# Editing a nanobody against an archaeal GIY-YIG nuclease family protein

Target sequence: MSEKKQKVERNYFRYTLKRGNKIVYFGITNNLKRRVSEHKQVGLKFTSMSKIGPAVSRQSALNWERSSKKKYKKSHKGELPEYSNR

Starting nanobody: QVQLVETGGGLVQPGGSLRLSCTASGFTVGNLDMTWYRQAPGKQRELVAVIYSGTSRANYTDSVRGRFTISRDNTKNMVYLQMNSLKPEDTAVYYCNVWDSDSWGQGTQVTVSS

Folding the sequences together gives this model.
Amino acid sequence: MSEKKQKVERNYFRYTLKRGNKIVYFGITNNLKRRVSEHKQVGLKFTSMSKIGPAVSRQSALNWERSSKKKYKKSHKGELPEYSNR
Amino acid sequence: QVQLVETGGGLVQPGGSLRLSCTASGFTVGNLDMTWYRQAPGKQRELVAVIYSGTSRANYTDSVRGRFTISRDNTKNMVYLQMNSLKPEDTAVYYCNVWDSDSWGQGTQVTVSS
Repeated sequence: MSEKKQKVERNYFRYTLKRGNKIVYFGITNNLKRRVSEHKQVGLKFTSMSKIGPAVSRQSALNWERSSKKKYKKSHKGELPEYSNR
Repeated sequence: QVQLVETGGGLVQPGGSLRLSCTASGFTVGNLDMTWYRQAPGKQRELVAVIYSGTSRANYTDSVRGRFTISRDNTKNMVYLQMNSLKPEDTAVYYCNVWDSDSWGQGTQVTVSS
């Protein structure tokens, strides 16, 4: 966090992809439409995308992504979501 | 200061192979989803492959699946794209990037022609 940086943009979205009720991917992007298209282009199978809260800074989104994957591993025997698997 | 430098492009015959390299500085490639994109003349830049953070798991577009392999060397902070069974349709400038980034390097030209 930098109080000096007047150009810290909050234009990153945090999101999950799910198949049914199961999270299959944690992600961040500054362009949700393009990113959804790219996931489909590489063959990622999902039924829904959930945006997590409002847009935030890139660093905040990265911190959330890392923390979310860590929490997921703790509750899933050390496994990441299907498309974020180690 | 984030930099990405792509190398390894060149002229190759159809059916040939090339290995592209991406040298990163200013961040650790293992902590981020890393990608290769390509842009053919007169076309939009398109995603080719992604390698996911913290893993060696990858995904590819249908046009390259089974022929291209993205990989990462965290010790050298590098990302690679092994391109086999090259086709004229693979001719493009290839770029590596962090998946969430709008900052692009110069890329490396791949030309597949007999």

The site on this GIY-YIG nuclease family protein spans a strand (Tyr25 to Thr29), a helix bearing Arg35, Glu38 and Val42, and neighbouring helices and loops, including the C-terminal tail. The nanobody starts with its CDR2 and CDR3 loops, Asp33 of CDR1 and part of its framework against this surface. Numbering is sequential along each chain, not by an antibody scheme.

All structures and binding outcomes here are computed predictions, not measurements. Each variant edits the nanobody and is compared with the baseline, the best design so far.

## Variant 1

CDR1 takes arginine in place of Asn31, tryptophan in place of Leu32 and glutamate in place of Asp33, while CDR2 takes lysine in place of Asn59. Computed binding goes up, making this the baseline.

Asp33 sits near the target's like-charged Glu65. The longer Glu33 keeps the hydrogen bond to target Tyr25 and forms a salt bridge with target Arg35. Trp32 rests against target Leu62, and Lys59 extends its position's reach from target Val42 to Leu44. These gains plausibly outweigh placing Arg31 near target Arg66.

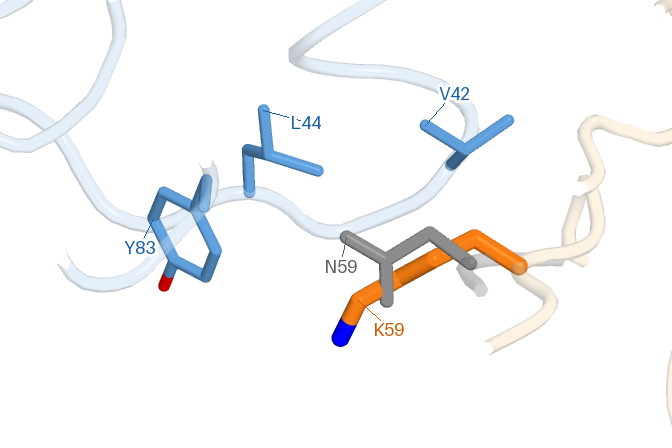
Lysine in place of Asn59 near target Val42, Leu44 and Tyr83, with the old side chain gray, the new one orange and target residues blue. These views use one predicted model apiece and draw its polar contacts as dashes; the text counts only contacts that most of the models share.

## Variant 2

The edits are lysine in place of Val50 and threonine in place of Ser53 in CDR2, with alanine in place of Ser101 in CDR3. The variant underperforms badly in silico.

No reliable pose emerges. All three original residues only graze the target, so lost contacts explain little. A charged lysine may fit poorly beside the target's nonpolar Val42.

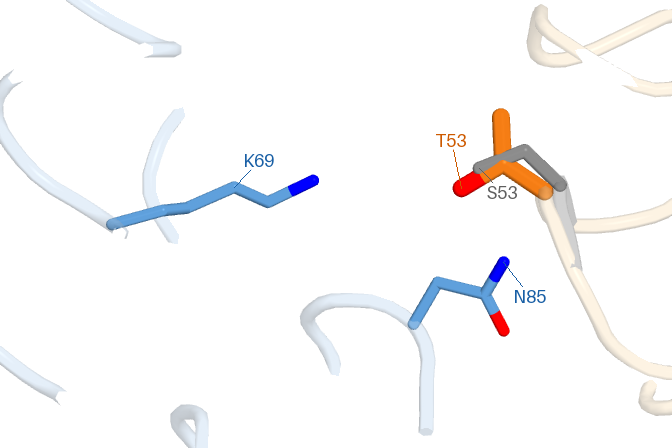
Threonine in place of Ser53, overlaid on the baseline pose near target Lys69 and Asn85.

## Variant 3

With tyrosine in place of Gly30 (CDR1), isoleucine in place of Arg57 (CDR2) and serine in place of Asp102 (CDR3), the nanobody is a better predicted binder. It becomes the baseline.

Ile57 gives up a hydrogen bond to the backbone of target Glu82 but removes a positive charge near target Arg86, which may help. Tyr30 and Ser102 make only glancing contact. Elsewhere, the binder's Tyr52 settles against target Tyr25 and Tyr83.

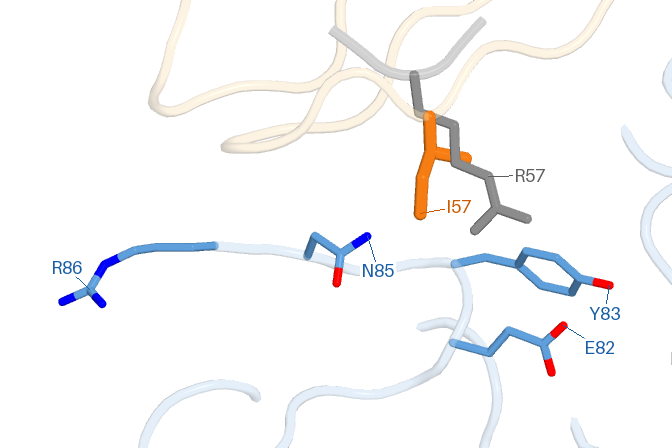
Isoleucine in place of Arg57 near target Glu82, Tyr83, Asn85 and Arg86.

## Variant 4

This variant has tyrosine in place of Arg31, asparagine in place of Ser53 and glycine in place of Asp100 in CDR3. Computed binding drops sharply.

The placement becomes uncertain. In the baseline, Asp100 hydrogen-bonds to target Thr29 and Asn30 and pairs with target Arg34, while Ser53 bonds to the backbone of target Asn85. Glycine offers no side chain and may loosen CDR3, though the other edits could matter as much.

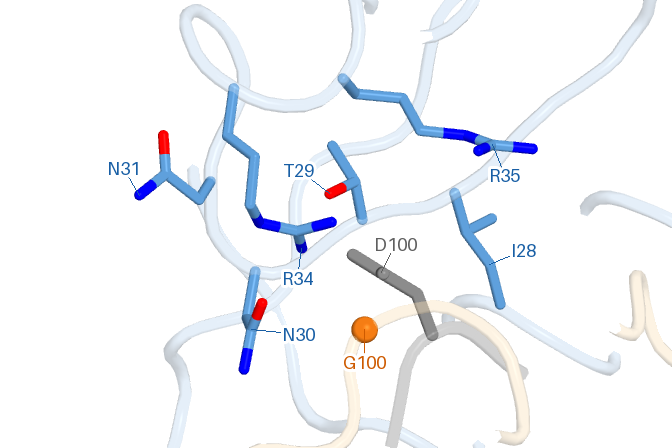
Glycine in place of Asp100 near target Thr29, Asn30 and Arg34.

## Variant 5

Arginine in place of Gly54 and leucine in place of Lys59, both in CDR2, accompany glutamine in place of Asp100. The variant outperforms the baseline by a wide margin in silico and replaces it.

Gly54 only brushes the target's tail. Arg54 forms a salt bridge with Glu79 there, lies against Leu80, and makes backbone hydrogen bonds to Ser84 and Arg86. Leu59 covers target Val42 and Leu44 without lysine's charge. Gln100 loses aspartate's salt bridge but also its repulsion from target Glu38, and now meets target Ile28, Arg35 and Arg58. CDR1 also gains backbone bonds to the tail. A firmer hold on the tail is a plausible reason, though no edit is tested alone.

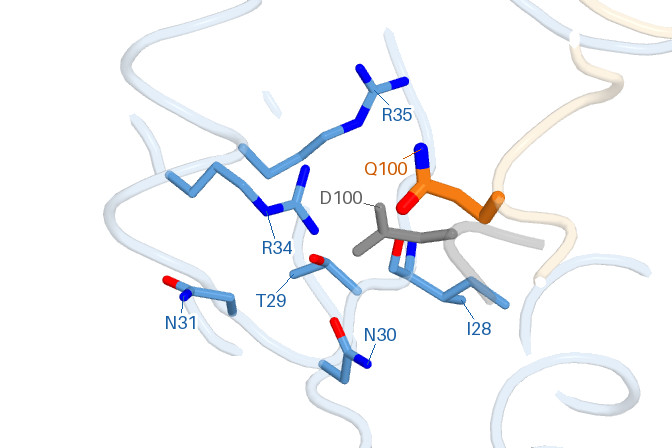
Glutamine in place of Asp100 near target Ile28, Thr29, Arg34 and Arg35.

## Variant 6

CDR1 receives lysine in place of Tyr30, phenylalanine in place of Trp32 and lysine in place of Glu33. The result is a much poorer predicted binder.

It finds no dependable pose. Lys33 reverses the charge that pairs with target Arg35, and the other edits alter the rings lying against target Arg86 and Asn85.

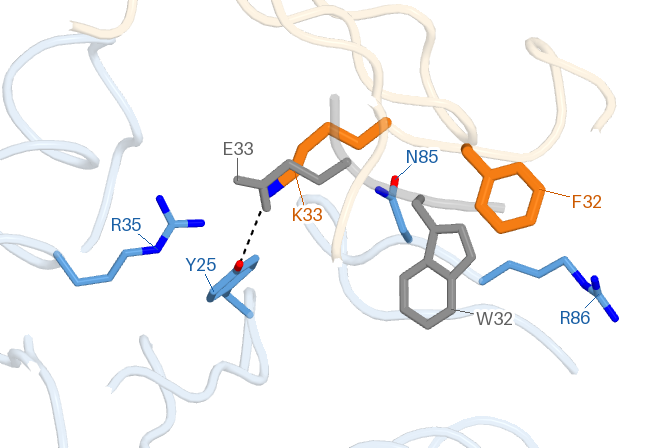
Lysine in place of Glu33 and phenylalanine in place of Trp32 near target Tyr25, Arg35, Asn85 and Arg86.

## Variant 7

Here the edits are glycine in place of Arg54, phenylalanine in place of Leu59 and leucine in place of Gln100. Computed binding falls steeply.

The complex is unresolved. Glycine cannot bridge to target Glu79, but earlier baselines dock with Gly54, so the bulkier Phe59 or nonpolar Leu100 probably contributes.

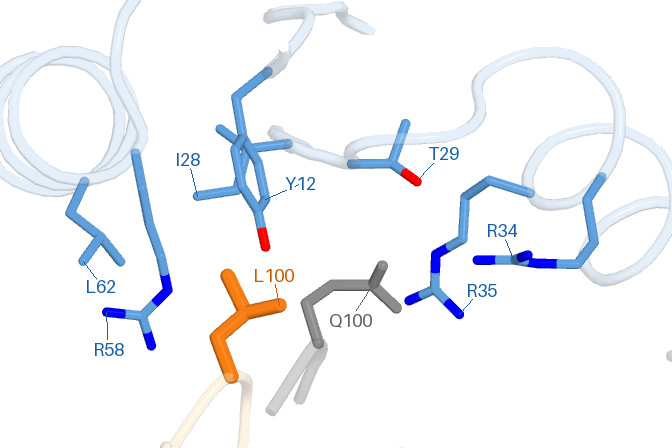
Leucine in place of Gln100 near target Ile28, Arg35 and Arg58.

## Variant 8

CDR2 takes leucine in place of Tyr52, methionine in place of Arg54 and threonine in place of Leu59. In silico, it underperforms by a large margin.

No convincing arrangement appears. Methionine has length but no charge for target Glu79, and the smaller residues at 52 and 59 may leave target Val42, Leu44 and Tyr83 less well covered.

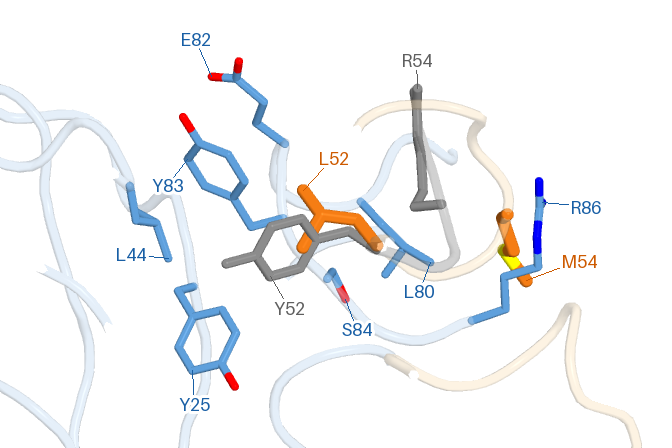
Methionine in place of Arg54 and leucine in place of Tyr52, overlaid on the baseline pose near target Leu44, Leu80 and Tyr83.

## Variant 9

Valine in place of Glu33, isoleucine in place of Tyr52 and glutamate in place of Arg54 make a far poorer predicted binder.

The nanobody docks differently. Glu54 now pairs with target Arg35, Val33 lies against target Glu38, and Ile52 meets target His39, Val42 and Leu44. Both original salt bridges are gone, and relocating the negative charge may draw CDR2 away from the tail.

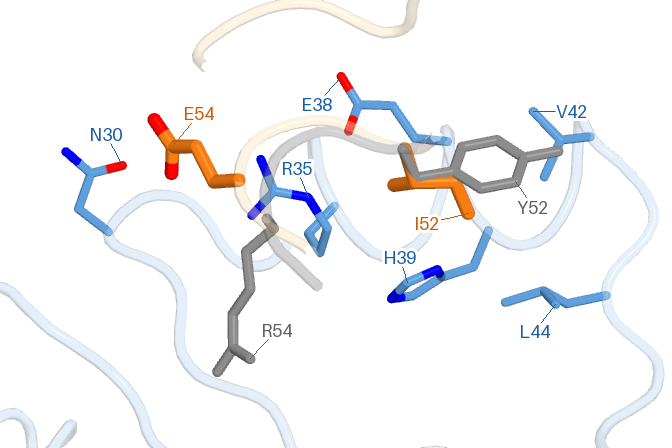
Isoleucine in place of Tyr52 and glutamate in place of Arg54 near target Arg35, His39 and Val42, with the old binder overlaid on the new pose.

## Variant 10

The variant carries tyrosine in place of Trp32, asparagine in place of Glu33 and tryptophan in place of Gln100. Computed binding goes down.

Tyr32 keeps the contact with target Asn85, and Trp100 lies against target Ile28, Arg58 and Leu62. However, neutral Asn33 loses target Tyr25 and Arg35, bonding only to the tail, while CDR2 loses backbone bonds to target Glu82 and Ser84. The added packing apparently does not compensate.

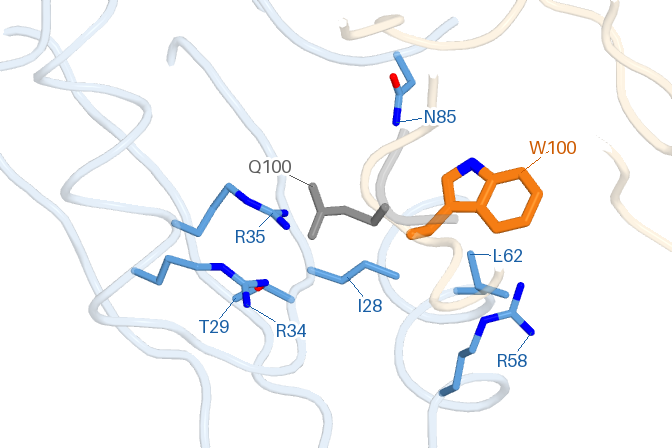
Tryptophan in place of Gln100 near target Ile28, Arg58 and Leu62.

## Variant 11

With arginine in place of Ile57, asparagine in place of Trp99 and tryptophan in place of Gln100, the nanobody heavily underperforms in silico.

In CDR3, Trp99 bonds to target Tyr25 and touches target Ile28, Glu65 and Asn85, whereas the small Asn99 makes no lasting contact. Trp100 takes over the Tyr25 bond and Arg57 pairs with target Glu82, but the binder's Glu33 loses its salt bridge. Moving the ring one position seems an inadequate substitute.

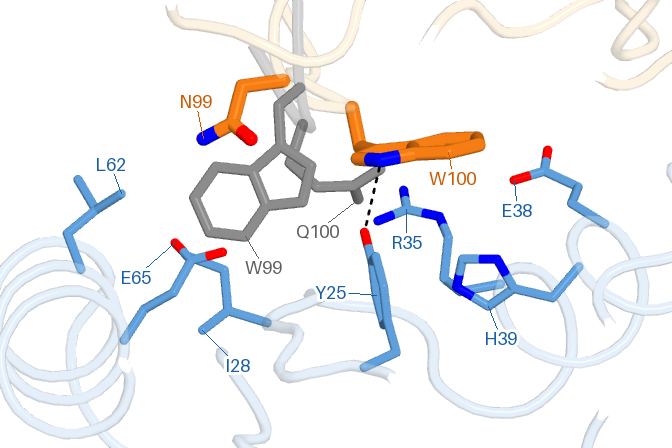
Tryptophan in place of Gln100 and asparagine in place of Trp99 near target Tyr25, Ile28, Arg35 and His39.

## Variant 12

CDR2 gets alanine in place of Val50, histidine in place of Tyr52, glycine in place of Arg54 and isoleucine in place of Leu59. Computed binding is far lower.

The docking is indeterminate. Smaller side chains at 50 and 52 probably thin the packing around target Val42, Leu44 and Tyr83, while the bridge to target Glu79 is again impossible.

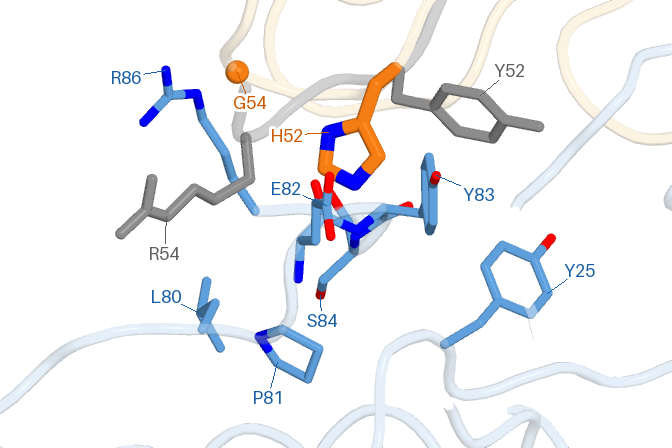
Histidine in place of Tyr52 and glycine in place of Arg54, overlaid on the baseline pose near target Leu80, Tyr83 and Ser84.

## Variant 13

The edits are arginine in place of Tyr52, arginine in place of Ser53, isoleucine in place of Arg54 and glutamate in place of Ile57. This is a much poorer predicted binder.

No trustworthy pose is found. Shifting arginine along CDR2 may put positive charge beside target Leu44 and Arg86, while Glu57 would face the like-charged target Glu82.

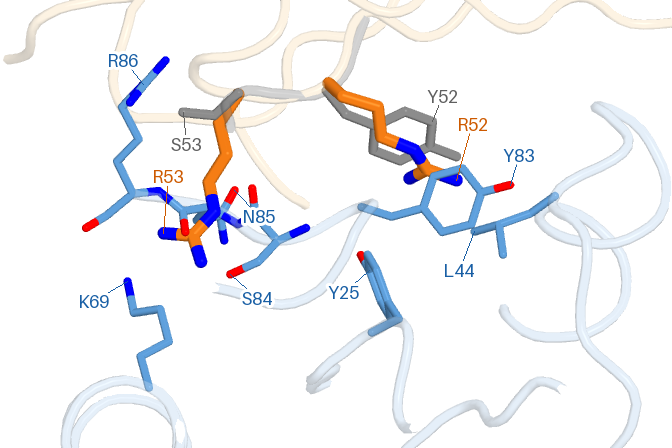
Arginine in place of both Tyr52 and Ser53, overlaid on the baseline pose near target Leu44, Tyr83 and Arg86.

## Variant 14

Phenylalanine in place of Arg31 and lysine in place of Glu33 come with glycine in place of Ser53 and aspartate in place of Ser101. Computed binding declines greatly.

Lys33 still bonds to target Tyr25, but the salt bridge with target Arg35 passes to Asp101. Binder positions 31, 53 and 54 all lose hydrogen bonds to target Arg86. Pairing with Arg35 appears insufficient when the hold on the tail loosens.

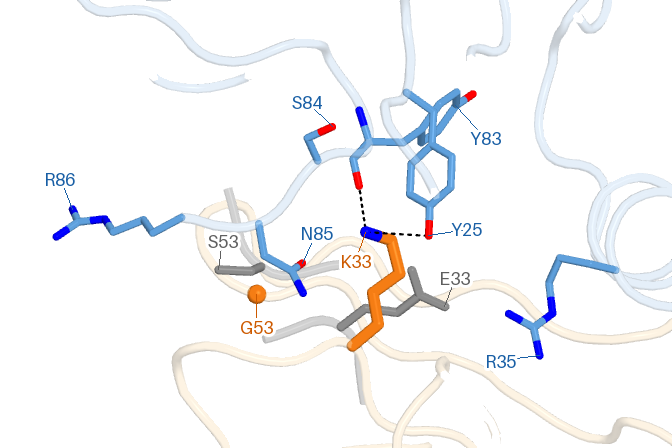
Lysine in place of Glu33 and glycine in place of Ser53 near target Tyr25, Arg35, Asn85 and Arg86.

## Variant 15

This variant combines lysine in place of Glu33 with three CDR2 edits: leucine in place of Thr55, methionine in place of Ile57 and alanine in place of Leu59. It strongly underperforms in silico.

Its position is uncertain. Beyond the charge reversal, Leu55 lacks a hydroxyl for the backbone of target Glu82, and Ala59 is probably too short to span target Val42 and Leu44.

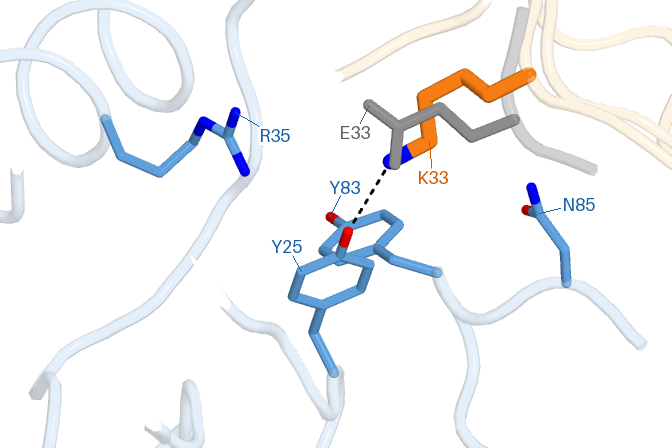
Lysine in place of Glu33 near target Tyr25, Arg35 and Asn85.

## Variant 16

Glutamate in place of Tyr30, aspartate in place of Glu33 and tyrosine in place of Ser53 yield a far poorer predicted binder.

Glu30 does not hold target Arg86, despite their opposite charges. Asp33 bonds to target Tyr25 but misses Arg35, as in the starting design, suggesting that length matters as well as charge. Tyr53 keeps serine's tail contacts, yet the binder's Arg54 loses target Glu79.

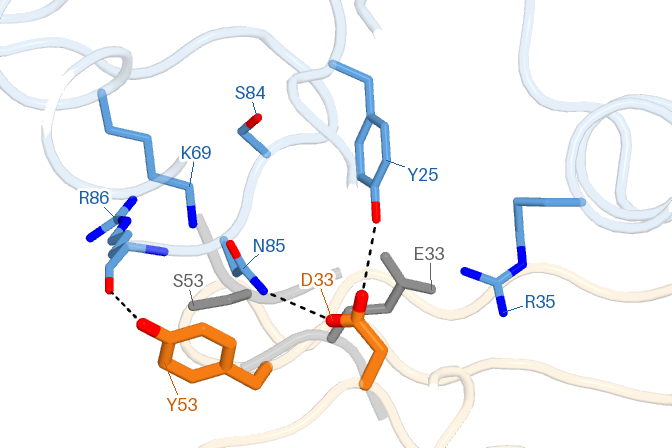
Tyrosine in place of Ser53 and aspartate in place of Glu33 near target Tyr25, Arg35, Asn85 and Arg86.

## Variant 17

The nanobody takes glycine in place of Arg31, methionine in place of Tyr52, isoleucine in place of Ser53 and lysine in place of Gln100. Computed binding goes down sharply.

No clear pose results. Lys100 would bring positive charge near target Arg35 and Arg58, and the other edits alter residues that hold the tail.

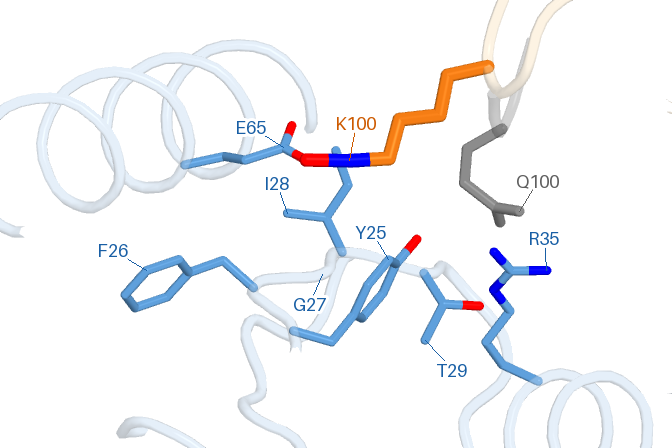
Lysine in place of Gln100 near target Tyr25, Ile28 and Arg35.

## What the predictions favor

The best design is variant 5, which includes the edits of variants 1 and 3. It is a far better predicted binder than the start, with a confidently modelled interface.

Final sequence: QVQLVETGGGLVQPGGSLRLSCTASGFTVYRWEMTWYRQAPGKQRELVAVIYSRTSIALYTDSVRGRFTISRDNTKNMVYLQMNSLKPEDTAVYYCNVWQSSSWGQGTQVTVSS

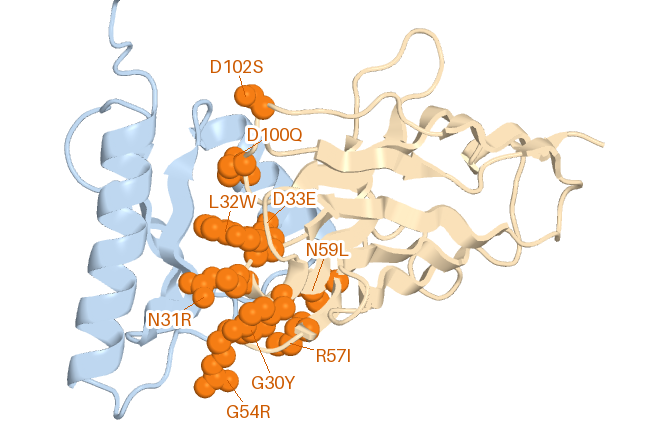
The whole final complex, with the target pale blue, the binder pale orange and side chains that differ from the start as orange spheres.

Because edits come in groups, preferences at single positions are inferences. The predictions favor a broad hold on the target's tail, from Glu79 to Arg86. The binder's Arg54 supplies a long positive side chain for Glu79, aromatic Tyr30 and Trp32 lie against the tail's end, and Arg31, Ser53 and Thr55 add hydrogen bonds.

Target Tyr25 and Arg35 suit a long acidic residue at binder position 33, with a large aromatic at 99 and neutral glutamine at 100 beside target Ile28. Target Val42, Leu44 and Tyr83 suit the nonpolar surface of binder Val50, Tyr52, Ile57 and Leu59. Framework Tyr37, Leu47 and Thr61, never edited, meet the helix from target Glu38 to Val42.

The predictions disfavor combinations that shorten Glu33 or reverse its charge, replace Arg54, remove the rings at 52 or 99, or place like charges together. New contacts elsewhere do not make up for those changes in these variants.